Side-chain changes in a minibinder against an MmcQ/YjbR family protein

A loop tryptophan, followed by two lysines and a tyrosine, is the most distinctive residue of this site on an MmcQ/YjbR family DNA-binding protein from Lactobacillales. A 94-residue minibinder faced this aromatic, largely basic surface with helices 3 and 5. All structures and outcomes here were computed rather than measured.

Target sequence: MNRTDIFEYVKNKYLTDPEYLWKKYPRYAVLRHQDSRKWYAIIMDVDKVKLDVTEDIGVEDLIDIKLPPETISNLHEFPEFLPAYHMNKTHWISVRLELAKAEELTNLIDESFRLTE

Starting binder: GIMTFEELKEKIKEILRAAMKDEEAGLELLEELLEILYKNSGSPEMVDLARGMVISEFKDLKNYGDNVEEILKSDNFYDIVEFIYEFYIDEANN

Predicted structure:
């Protein structure tokens, strides 16, 4: 599931359109609840070198989502999960889009949406 | 010393309240806060992200009119403060 697939998913389910807050980081996209304006996800294109997770070069998309701290602690055993990039590491986790399964990712996005309601 | 989570939260509330009365005065207070964060972290990217988040929150608050104080107490506001605070503490530890 790539960035475009995620935008389609949240538009259809939650009526979310991505918001871009930073001219220096024009692809950083924030997903908010329509009414409350709370953040439930942020998608960032990050240099793989900064992530220290691969021998490959280039940029990959991460999605940051909010989850319970106990759940986050358990998920760090698996390679698609990283300590939250730029967000609070106790309450947020980064998911590598190139490794995550679509069903897993939509479940996590839905959980983050519920937690931020 | 190192600013606590509550001190940071109250600083950001002060900035947002000032901006509601006089946008330029609020932006000046924001830059003072960002200078403190930069001196303790040395990360221009994180300062840029923090600036964008506070400005975005201000724009959203302008839509709330009489309910601004209720919004400043909401979980949404705390998420932004948590982001900035973790950036601040994370860089201080590195």
């Amino acid at each position: 599931m790539n960035r475009t697939d995620i935008f389609e998913y949240v538009k259809n389910k939650y009526l979310t359109d991505p918001e871009y807050l930073w001219k220096k980081y024009p692809r950083y996209a924030v997903l908010r609840h329509q009414d409350s304006r709370k953040w439930y996800a942020i998608i960032m294109d990050v240099d793989k070198v900064k992530l220290d997770v691969t021998e490959d070069i280039g940029v990959e998309d991460l999605i940051d989502i909010k989850l319970p701290p106990e759940t986050i602690s358990n998920l760090h055993e698996f390679p698609e999960f990283l300590p939250a990039y730029h967000m609070n590491k106790t309450h947020w986790i980064s998911v590598r889009l190139e490794l995550a399964k679509a069903e897993e990712l939509t479940n996590l996005i839905d959980e983050s949406f519920r937690l931020t309601e | 010393g190192i600013m606590t989570f509550e001190e940071l939260k109250e600083k950001i509330k002060e900035i947002l309240r000032a901006a509601m009365k006089d946008e330029e005065a609020g932006l000046e207070l924001l830059e003072e806060l960002l200078e403190i964060l930069y001196k303790n972290s040395g990360s221009p990217e994180m300062v840029d992200l923090a600036r964008g988040m506070v400005i975005s929150e201000f724009k959203d608050l302008k839509n709330y009119g009489d309910n601004v104080e209720e919004i400043l107490k909401s979980d949404n506001f705390y998420d932004i403060v948590e982001f900035i605070y973790e950036f601040y503490i994370d860089e201080a530890n590195n």

In the first round, the E45R/D75L variant's predicted affinity decreased. Binder E45, on helix 3, had touched target Y25, hydrogen-bonded to Y28 and H86 and paired with K50, while binder D75, on helix 5, had paired with target K38. Losing two acids beside a basic surface may have hurt, but the variant could not be placed reliably. The starting design stayed.

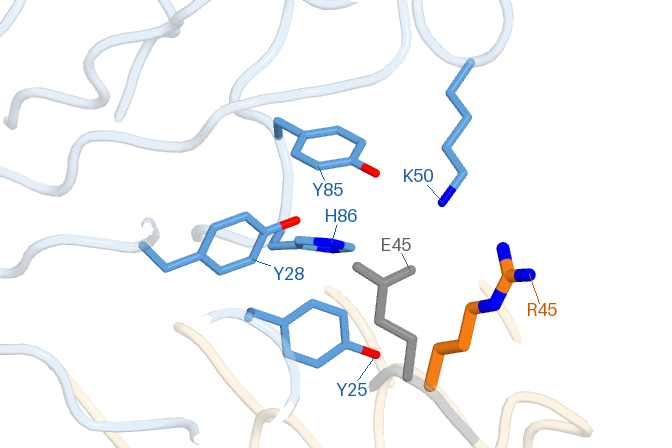
E45R laid onto the earlier pose near target Y25, Y28, K50 and H86, with the old side chain gray, the new one orange and target residues blue. Each close-up shows one of several predicted models, with close polar atoms joined by dashes; a bond that most other predictions lack is treated as absent in the text.

Under D48W/N76W, the modelled interface became neither stronger nor weaker. The tryptophans, on helices 3 and 5, lay against target K24 and K38 as their predecessors had, without the K24 salt bridge. The pose shifted and binder F83 reached target W22 and W39, perhaps offsetting losses around binder E45. Neither mutation was kept.

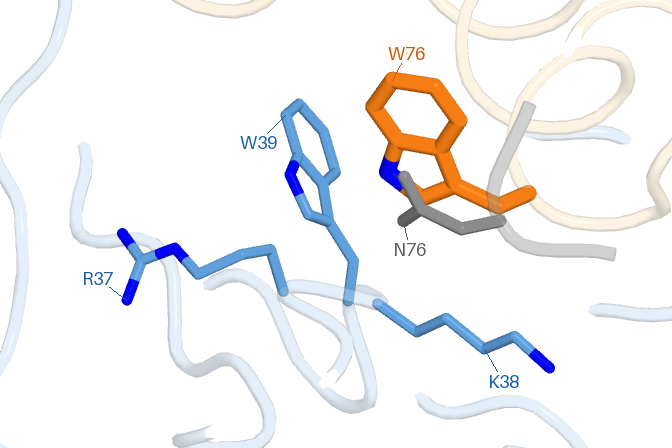
N76W beside target R37, K38 and W39.

For Y64F/E86N, the prediction was greatly improved binding. On helix 3, F64 settled against target R37, which the tyrosine had only grazed. On helix 5, N86 exchanged the glutamate's hydrogen bond to target N88 for one to the backbone of target H86. The pose shifted, and binder D48 traded its salt bridge with target K24 for contact with W22 and a bond to the K23 backbone. Neither mutation could be credited alone, and the pair became the best design so far.

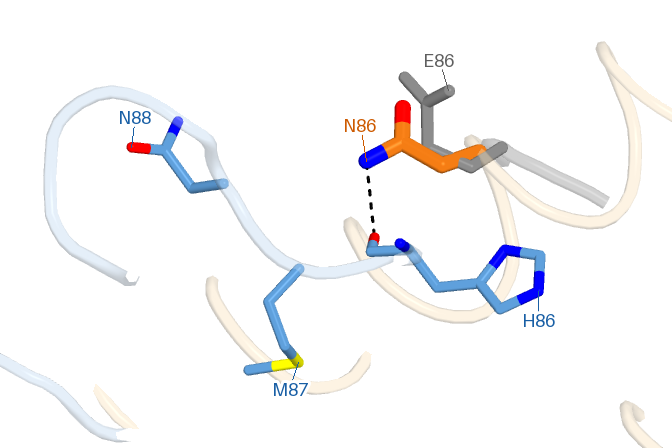
E86N near target H86, M87 and N88, with the old binder laid onto the new pose.

My reading of the prediction for M53R/D79P was that it weakened binding severely. Binder M53, on helix 3, had rested on target W39, and binder D79, on helix 5, had paired with target K66 and hydrogen-bonded to W92. No trustworthy pose emerged. A charge at a hydrophobic contact and a proline within a helix were both plausible causes.

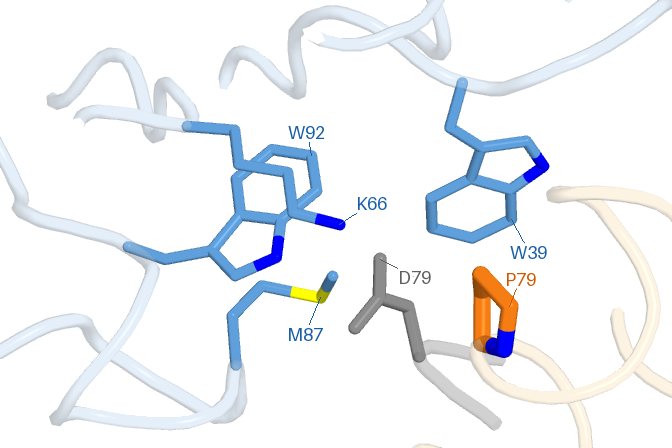
D79P laid onto the earlier pose near target W39, K66, M87 and W92.

Relative to the best design so far, E45A/E82T was predicted to favor complex formation. Binder A45 still touched target K24 and Y25, and T82, on helix 5, stayed against target N88 while losing a hydrogen bond to it. These contacts did not explain the gain. Both mutations were carried forward.

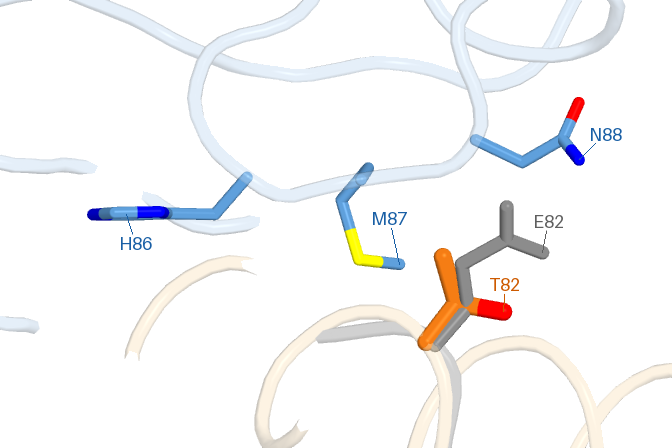
E82T beside target H86, M87 and N88.

The D75Y variant's computed affinity fell sharply. The aspartate had only brushed target K66, whereas the tyrosine lay against both K66 and H91. More contact was no help here, possibly because an acid suited the nearby lysines even without a steady salt bridge.

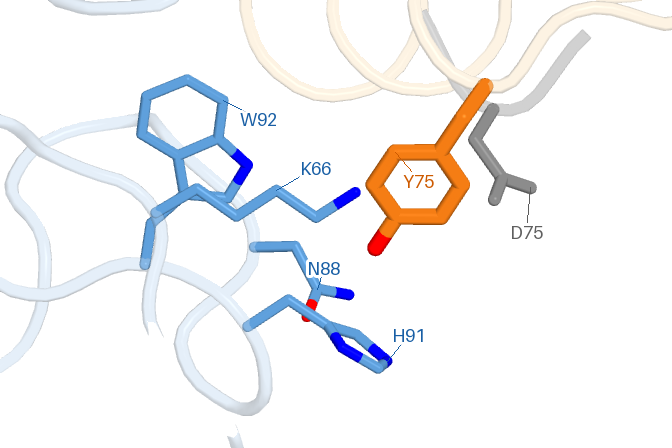
D75Y near target K66, N88, H91 and W92.

Under L49P/N76D, the predicted interface became much weaker. Binder P49 retained the contacts with target W22, and D76 gained a salt bridge to target K38 but lost the asparagine's bond to the W39 backbone. Binder E57 also let go of target R32, and binder I80 of target W39. Proline may have strained helix 3, and aspartate lacks the amide's hydrogen-bond donor, so either could have been responsible.

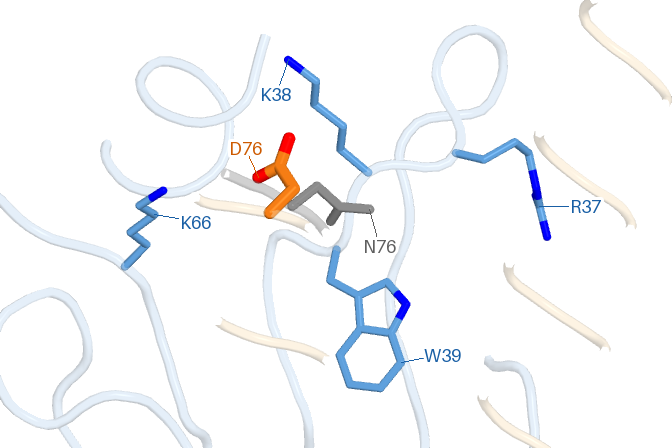
N76D beside target R37, K38, W39 and K66.

For D66L, the computed call was improved binding. This binder loop position had made no lasting contact, but leucine reached target R37, probably adding nonpolar packing along an arginine already touched by binder D60 and F64. The mutation joined the best design so far.

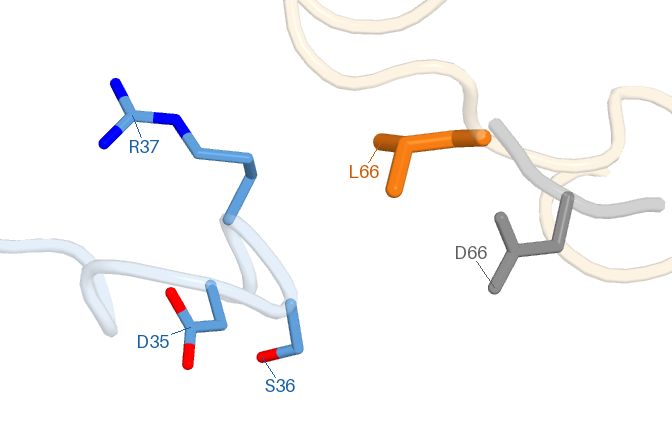
D66L beside target D35, S36 and R37.

Going by the model, I expected F87L to weaken binding. On helix 5, the phenylalanine had spanned target Y25 and H86, while leucine reached only H86. Binder L49 picked up target Y25 and binder F83 picked up target Y28, apparently without making up for the ring. F87 stayed.

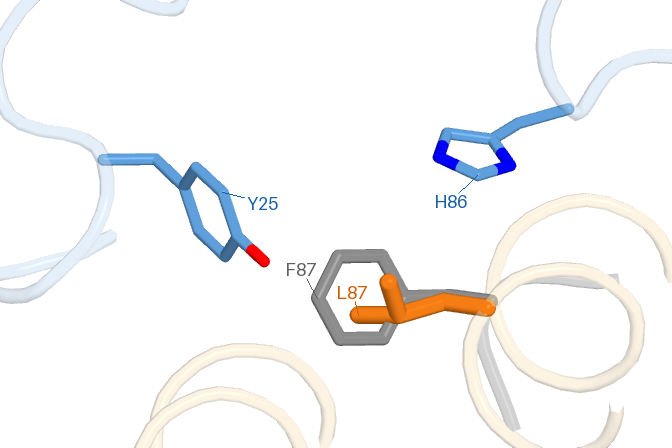
F87L with target Y25 and H86.

Compared with the best design so far, D48E was predicted to disfavor complex formation. The aspartate had nestled against target W22, K23 and K24, hydrogen-bonding to the backbone of both lysines. Glutamate kept only a contact with K24. Since the charge was unchanged, the extra methylene had probably carried the carboxylate out of bonding position.

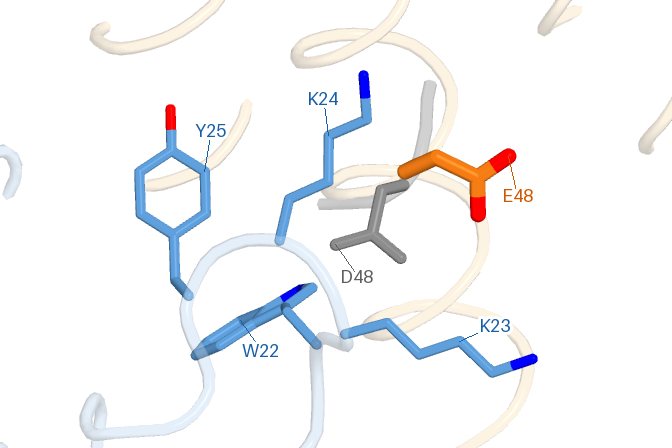
D48E beside target W22, K23, K24 and Y25.

The S56Q/N76G variant's predicted affinity decreased. On helix 3, Q56 still touched target L21 but lost the serine's hydrogen bond to target R32. Binder G76 scarcely reached target K38 and no longer bonded to the W39 backbone. New salt bridges from binder D75 to target K38 and K66 seemed insufficient to cover these losses.

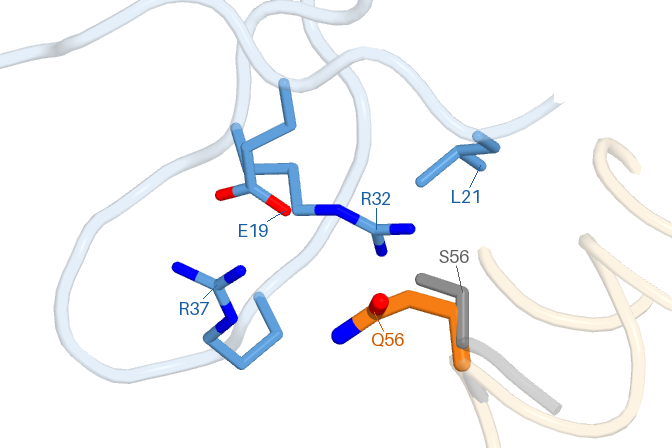
S56Q near target E19, L21, R32 and R37.

Under D48M, the modelled interface became far weaker. Methionine only skimmed target W22 and K24 and made neither backbone hydrogen bond. Binder A45 also lost target Y25, and binder F83 lost target I42. Tryptophan had been tolerated at position 48, but alongside N76W and before the pose shifted, so the need for aspartate probably came with its fit against this loop's backbone.

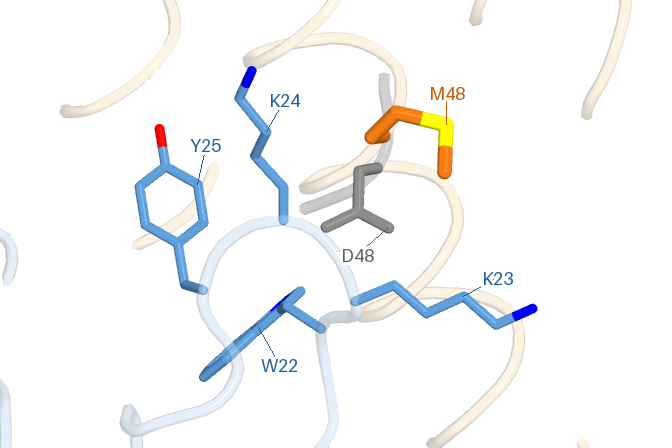
D48M beside target W22, K23, K24 and Y25.

For D48E/F83N, the prediction was greatly weakened binding. Binder F83, on helix 5, had sat among target W22, I42, M44, H86 and M87, whereas asparagine touched only W39 and M87. Binder E48 again kept just target K24. The drop exceeded that of D48E alone, suggesting that a small polar residue was a poor match for this hydrophobic pocket.

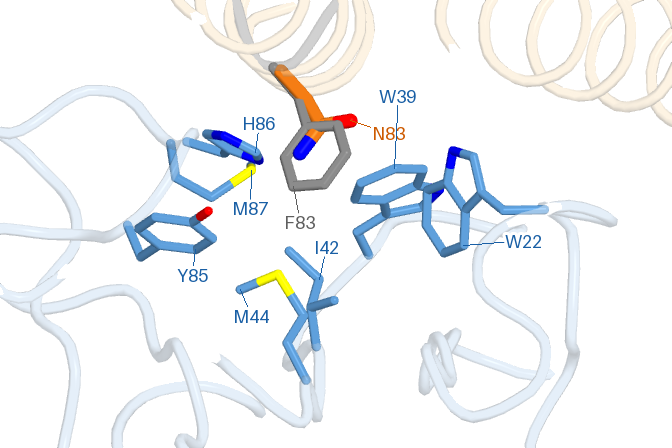
F83N among target W22, W39, I42, M44, H86 and M87.

My reading of the model was that G52A/T82S weakened binding substantially. Position 52, on helix 3, made only glancing contact with target L21 and W22 either way, while binder S82 loosened from target N88. Binder D48 lost target W22 and its bond to the K23 backbone, and binder A45 lost target Y25. The added methyl may have nudged helix 3 off the loop, though its effect could not be separated from that of T82S.

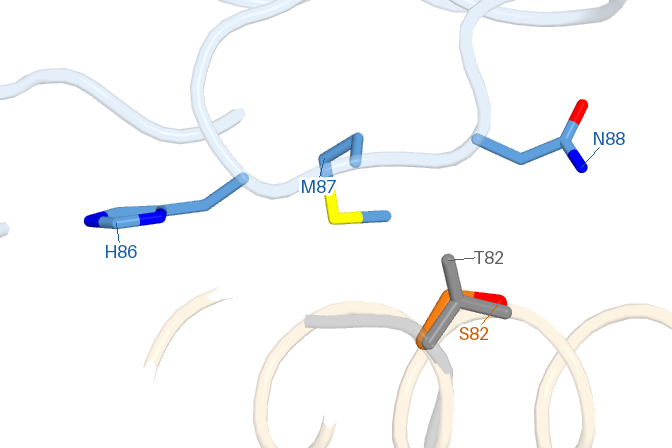
T82S beside target H86, M87 and N88.

Relative to the best design so far, L49F/E57H was predicted to disfavor complex formation strongly. Binder F49 preserved the leucine's packing and backbone hydrogen bond with target W22. Further along helix 3, H57 made no stable contact where glutamate had paired with target R32. That lost salt bridge was the likelier cause, although the bulkier ring could have contributed.

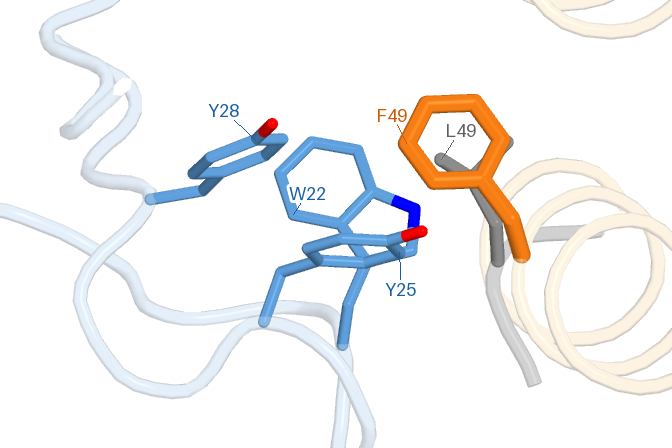
L49F near target W22, Y25 and Y28.

The L49M/D90N variant's computed affinity was about maintained. Binder M49 held target W22 and extended to Y25 and Y28, while binder A45 lost target K24 and Y25, perhaps an even trade. Position 90, on helix 5, remained at the fringe of target H86. Neither mutation was kept.

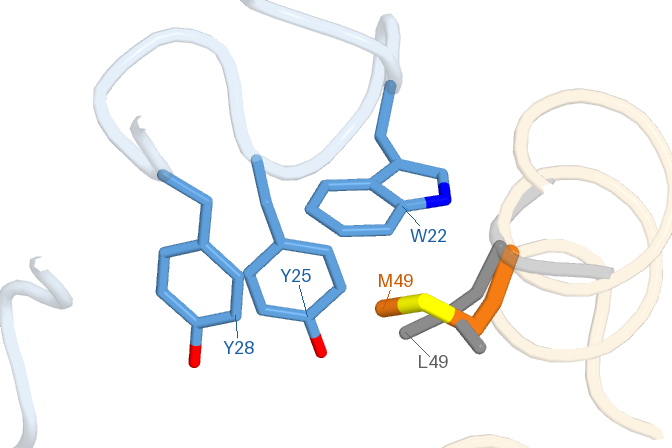
L49M near target W22, Y25 and Y28.

Under F83I/N86T, the predicted interface became much weaker. The mutations removed both the ring that had filled the hydrophobic pocket and the amide that had bonded to the backbone of target H86. Two beta-branched residues might also have unsettled helix 5, but the pose was too uncertain to tell.

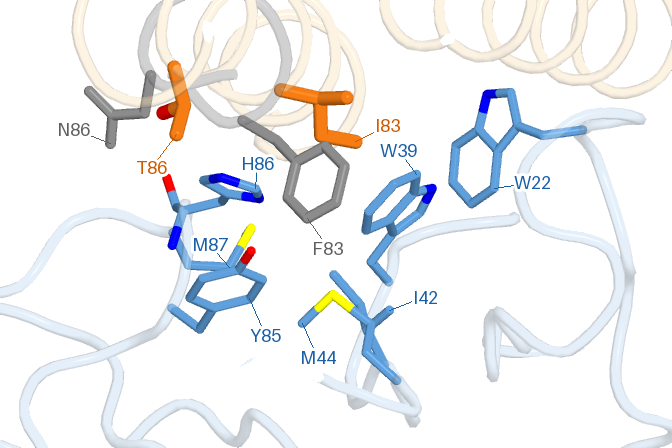
F83I/N86T laid onto the earlier pose near target W22, I42, M44, H86 and M87.

The best design overall was E45A/Y64F/D66L/E82T/E86N, predicted to bind far better than the start.

Final binder: GIMTFEELKEKIKEILRAAMKDEEAGLELLEELLEILYKNSGSPAMVDLARGMVISEFKDLKNFGLNVEEILKSDNFYDIVTFIYNFYIDEANN

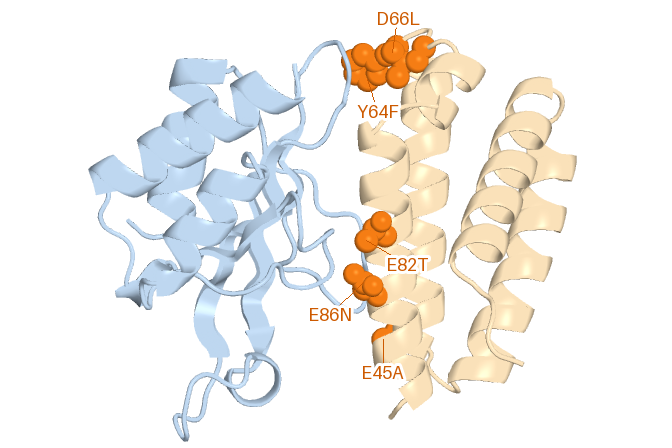
The final complex, with the target pale blue, the binder pale orange and side chains that differ from the start as orange spheres.

On helix 5, the predictions favored aromatic rings, with F83 in the pocket lined by target W22, I42, M44, H86 and M87, and F87 across target Y25 and H86. Short polar side chains suited the target's backbone, with binder D48 at target K23 and K24, N76 at target W39, and N86 at target H86. Acids met its basic residues, with binder E57 and D60 at target R32 and D79 at target K66, and D75 was worth keeping. Nonpolar side chains completed the fit, with binder L49, M53 and I80 on target W22 or W39, and F64 and L66 along target R37. Binder A45 and T82 were jointly preferred over glutamates.

Single mutations supported the choices at binder positions 48, 66, 75 and 87, while the rest relied on paired changes or contacts alone. The predictions argued against lengthening D48, shrinking either helix 5 ring, enlarging G52 or S56, removing the acids that paired with target R32 and K66, or putting proline in either contact helix.